Editing a minibinder against S-adenosylmethionine decarboxylase

The target is the S-adenosylmethionine decarboxylase proenzyme from Pirellulaceae, precursor of an enzyme of polyamine synthesis. The site comprises an exposed β-strand, neighbouring sheet residues and an adjacent helix.

Target sequence: MLPPELSSVDSIVLPGTPILSVGSQWVIDAGGCDPERLRSISRIKSICDDVIESLGLQVIGQPATHQFDAPYGVTVLYLLSESHLACHTYPEHSLATFNFVCCRDEADWPWREQLSQRLGATFVSIRVLRRGVWTDAATGGAL

Starting binder, 84 residues: NNDELFYNFKPVNAGGGTYFFSAPKDATLEQFLEAIQYLLDEMAEMEGLSDEDKATLAKAQELLAKAKETGDEKYRQLLVDALQ

In the starting model, the binder's third strand pairs with the exposed strand: Thr18, Phe20 and Ser22 form backbone hydrogen bonds with target Val128, Ile126 and Val124. Binder Phe6 rests against the target helix, while the binder's first helix covers target Phe123. All structures and outcomes here are computed, and none has been checked by experiment. Each variant is built on the running best, initially the starting binder, and its edits carry forward only if it scores higher.

1. G17I+F20S+F21Y+A35M scores far below the starting binder. In the third strand, Gly17 originally grazes target Val128 and Leu129, Phe20 meets target Ile12, Ile126 and Val128, and Phe21 lies on target Phe123 and Ser125. Helical Ala35 also touches Phe123. The variant cannot be placed reliably, so lost hydrophobic cover and crowding are only possible explanations.

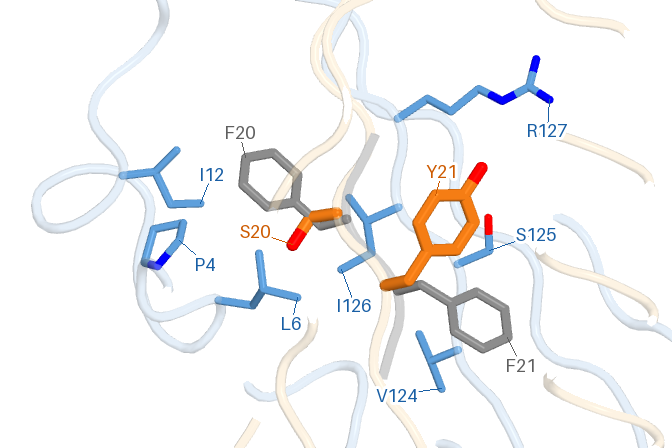
F20S+F21Y is laid onto the earlier pose near target Ile12, Ser125 and Ile126, with old side chains gray, new ones orange and target residues blue. Throughout, dashed lines are the polar contacts of just the one model drawn; the discussion ignores those that don't recur across predictions.

2. With P24D, the modelled interface improves. Pro24, in the third strand, merely rests against target Thr122, whereas Asp24 adds a backbone hydrogen bond to it. Proline lacks an amide hydrogen, so replacing it probably lets the strand pairing extend. Binder Gln31 loosens its contact with Thr122, but this variant becomes the running best.

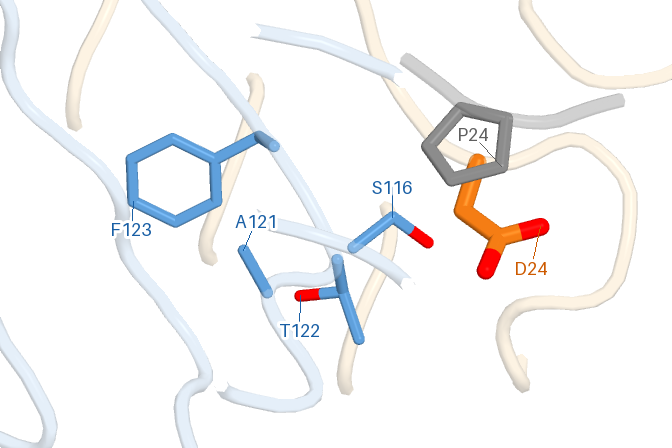
P24D is shown beside target Ser116, Thr122 and Phe123.

3. Y38F scores level with the running best. Removing the hydroxyl from this first-helix residue costs a hydrogen bond to target Asp29 and contact with target Leu95, and binder Phe20 slips off target Val128. The ring still meets target Asp29 and Phe123, which appears sufficient. Tyr38 stays.

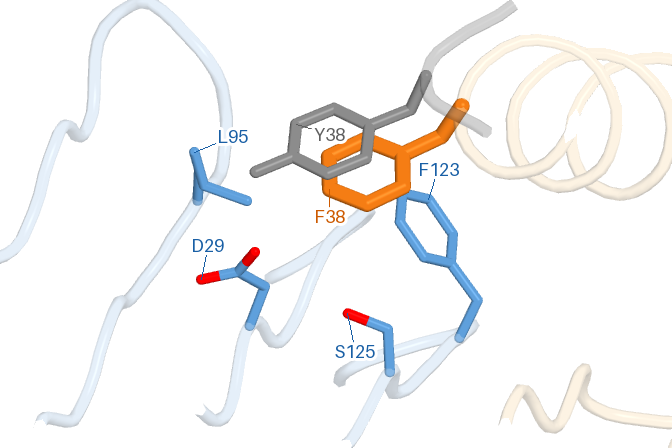
Y38F is shown among target Asp29, Leu95 and Phe123.

4. Under N8I+D24T+Q31K+E42N, the modelled interface deteriorates sharply. Thr24 keeps the backbone bond to target Thr122, and binder positions 8 and 31 had little contact to lose. In the first helix, neutral Asn42 gives up the salt bridge to target Arg127. The binder also shifts, drawing Phe6 away from target Glu113 and Ser116. No single edit can be blamed.

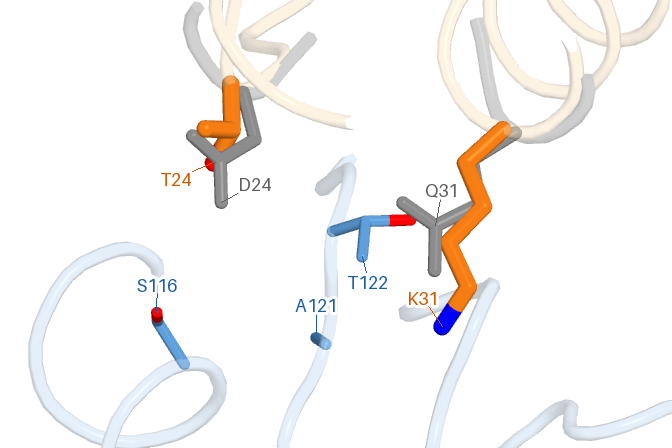
D24T+Q31K is shown near target Ser116, Ala121 and Thr122.

5. N2Q+F6E+Y19R+E42K falls far below the running best, with no dependable binding arrangement predicted. In the earlier pose, Asn2 hydrogen-bonds to target Glu113, and Phe6 lies against that same acid, where glutamate could be repelled. Tyr19 and Glu42 both contact target Arg127, so making them positive could add further repulsion.

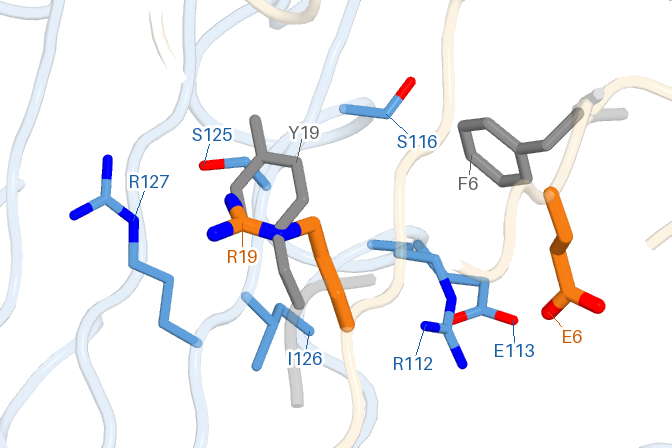
F6E+Y19R is overlaid on the earlier pose beside target Arg112, Glu113 and Arg127.

6. D24E leaves the modelled interface about as good as before. The longer acid preserves the contacts with target Thr122 and reaches target Ser116 with a hydrogen bond. That extra bond brings no evident benefit, and Asp24 stays.

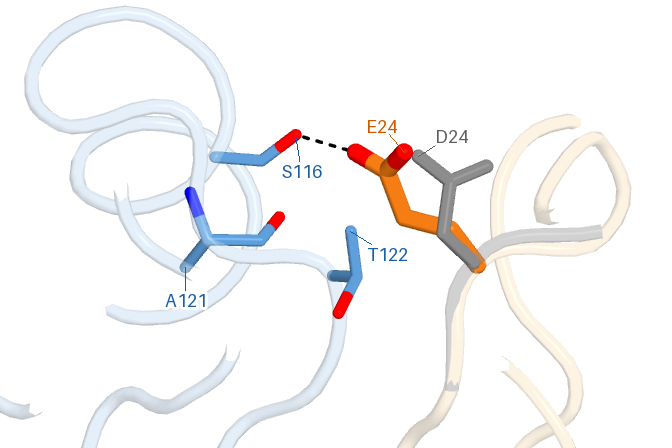
D24E is shown with target Ser116 and Thr122.

7. N2R+N8Q+F20N+A35M scores far below the running best. Asn20 keeps its backbone pairing but loses the ring's packing against target Ile126 and Val128, a plausible cost on this hydrophobic patch. Arg2, in a loop, trades a hydrogen bond to target Glu113 for packing, Gln8 remains peripheral, and Met35 spreads onto target Thr122. Binder Phe6 also loses target Glu113, and the Glu42 salt bridge breaks, leaving the cause unresolved.

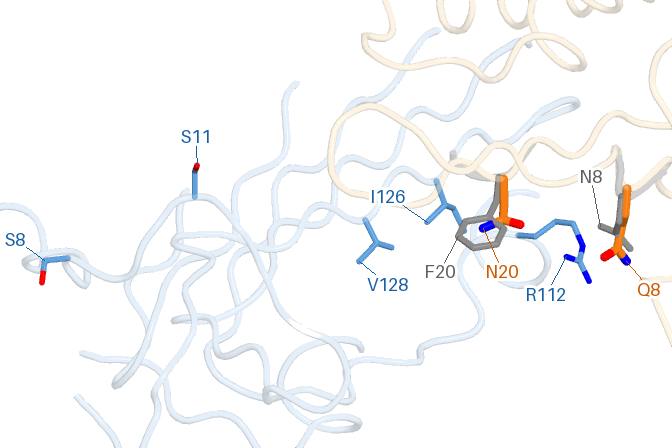
F20N+N8Q is shown with target Arg112, Ile126 and Val128.

8. G17S makes no appreciable difference. Early in the third strand, serine settles against target Arg127 and Leu129, where glycine offered little contact, but binder Glu42 loses its salt bridge to Arg127. These effects may cancel, or both may be minor. Gly17 stays.

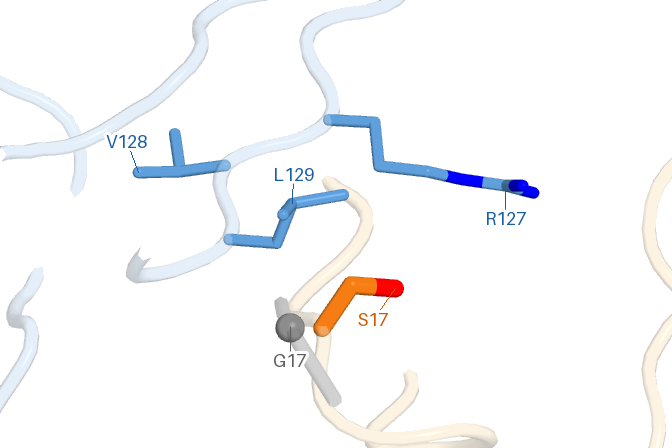
G17S is shown alongside target Arg127, Val128 and Leu129.

9. E4P+F20Y+A23I+L39M scores above the running best, and all four edits carry forward. Tyr20 covers target Ile126 and Val128 as phenylalanine did, and Ile23, like alanine, only brushes target Thr122 and Phe123. Loop residue 4 and helix residue 39 still make no lasting target contact. Elsewhere, binder Asp24 and Glu42 gain hydrogen bonds to target Ser116 and Ser125, respectively. The binder may be better seated, but the edited residues' own contacts do not explain the gain.

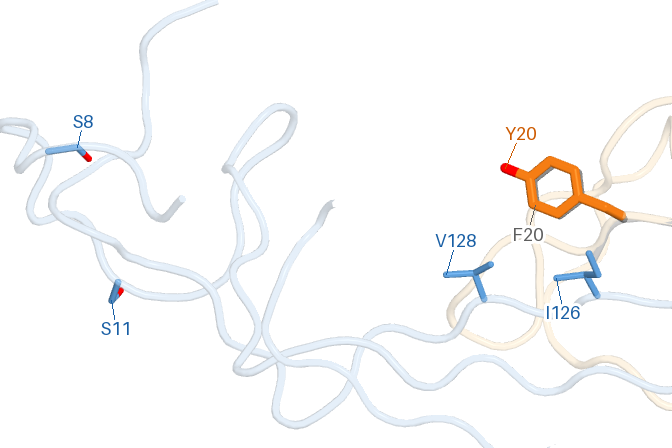
F20Y is shown near target Ser8, Ser11, Ile126 and Val128.

10. F21V roughly matches the running best. The smaller side chain gives up packing against target Phe123 and Ser125, and binder Glu42 loses its bond to Ser125. Binder Ile23 now meets Phe123, which may compensate, as may valine's preference for strands. Phe21 stays.

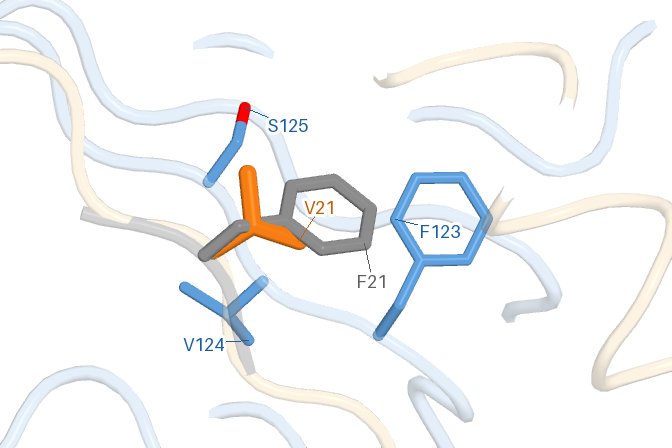
F21V is shown opposite target Phe123, Val124 and Ser125.

11. With F21M+I23Y+D24K+M46V, the modelled interface deteriorates greatly. Met21 and Lys24 retain their predecessors' contacts, while Tyr23 and binder Glu34 gain packing against target Phe123. Loop residue 46 loses only a glancing touch on target Arg127. These contacts do not account for so large a drop.

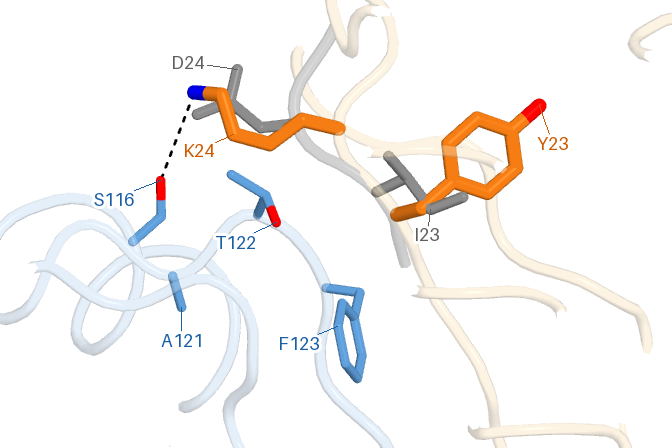
D24K+I23Y is shown beside target Ser116, Thr122 and Phe123.

12. Y20H scores about the same as the running best. Histidine keeps the backbone bond to target Ile126 but loses packing against it and target Val128. That packing thus seems dispensable here, which cautions against blaming position 20 alone in variants 1 and 7. Tyr20 stays.

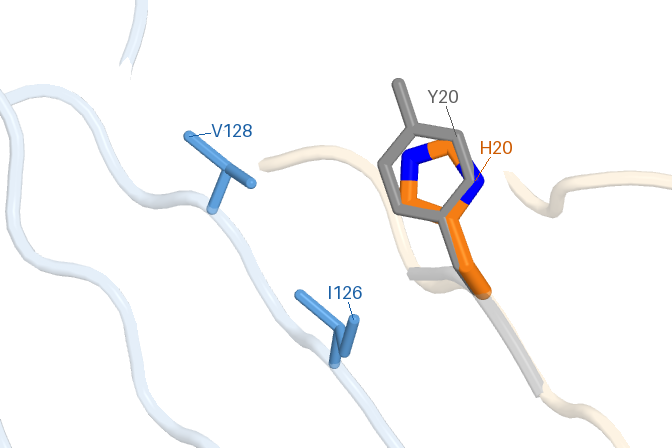
Y20H is shown with target Ile126 and Val128.

13. D3V+F6Y+G17V+Q31R scores below the running best. In the first strand, Tyr6 exchanges packing against target Arg112 for hydrogen bonds to that residue's backbone and to target Ser116. Val17 gains contact with target Arg127 and Leu129, while binder positions 3 and 31 contribute little before or after. The new bonds may not repay the cost of removing water from the hydroxyl, though no variant isolates this.

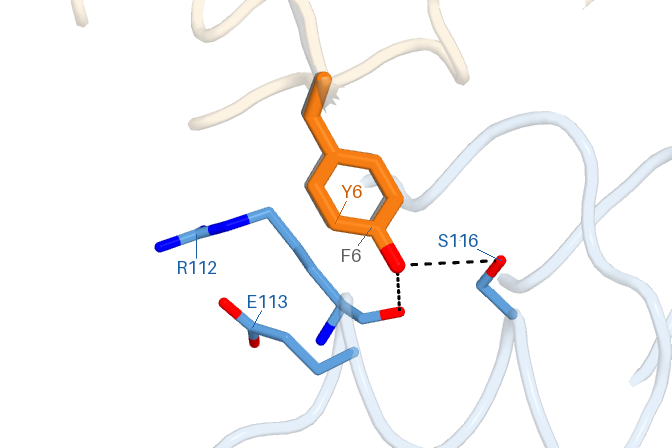
F6Y is shown against target Arg112, Glu113 and Ser116.

14. With Y19M+F21Q+I23M+D24S, all in the third strand, the modelled interface deteriorates. Met19 still meets target Arg127, and Met23 picks up target Phe123 as Gln21 leaves it. Ser24 keeps its backbone bond but lacks the link to target Ser116, and binder Tyr20 loses packing against target Ile126. Several small losses may add up.

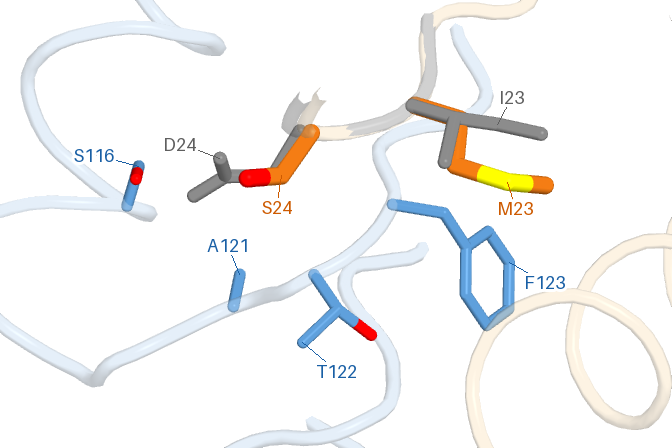
D24S+I23M is shown near target Ser116, Thr122 and Phe123.

15. F6P+G15H+F21W+A35E lands far below the running best and yields no trustworthy pose. Proline removes the ring that lay on the target helix and may disrupt the binder's first strand. Bulky Trp21 and charged Glu35 may fit poorly around target Phe123, which both their predecessors touched. Loop residue Gly15 had only skimmed target Leu129.

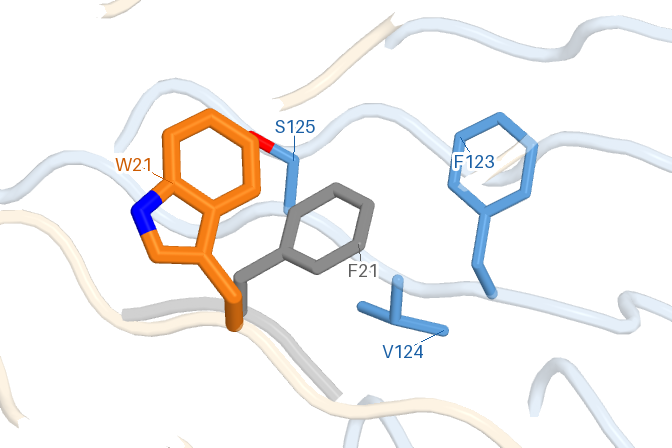
F21W is superimposed on the earlier pose beside target Phe123, Val124 and Ser125.

16. E42D scores on a par with the running best. The shorter acid loses the hydrogen bond to target Ser125 and remains near the like charge of target Asp29. As in variant 10, that bond appears expendable. Glu42 stays.

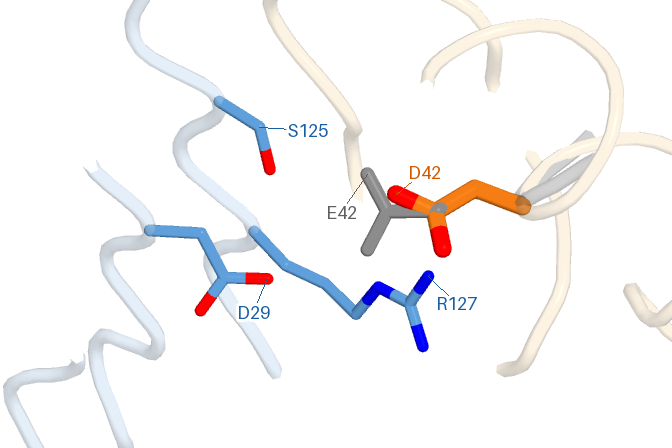
E42D is shown with target Asp29, Ser125 and Arg127.

The best design overall is variant 9, which carries E4P+F20Y+A23I+P24D+L39M. It scores far above the starting binder, and its interface is predicted with confidence.

Final sequence: NNDPLFYNFKPVNAGGGTYYFSIDKDATLEQFLEAIQYMLDEMAEMEGLSDEDKATLAKAQELLAKAKETGDEKYRQLLVDALQ

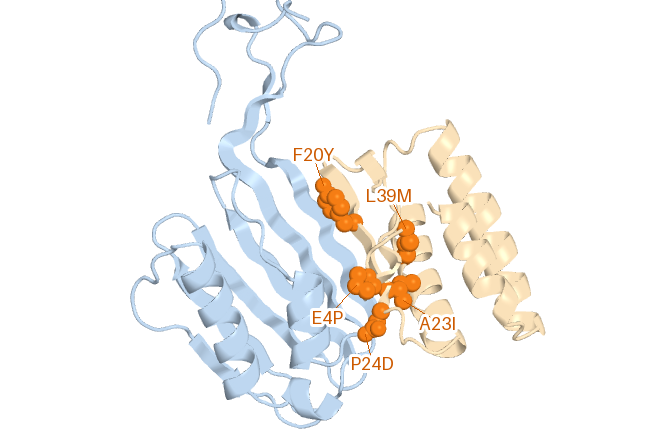
The final complex shows the target in pale blue and the binder in pale orange, with side chains that differ from the start as orange spheres.

The predictions favor a binder that extends the target's sheet, with binder residues 16, 18, 20, 22 and 24 making backbone bonds to target Arg130, Val128, Ile126, Val124 and Thr122. Position 24 appears to need a free backbone amide, and aspartate and glutamate serve about equally. Around this pairing, the favored design places Phe6 on the target helix, Tyr19 against target Arg127, and Phe21, a small Ala35 and an aromatic residue 38 around target Phe123. Histidine at binder position 20, valine at 21 and either acid at 42 are each tolerated.

Proline at 24 is the clearest thing to avoid. Replacing Phe6, enlarging Ala35, putting a small polar residue at 20 or removing the acid at 42 also accompanies poorer predictions, although always alongside other edits. Extra side-chain contacts alone do not reliably improve the modelled interface.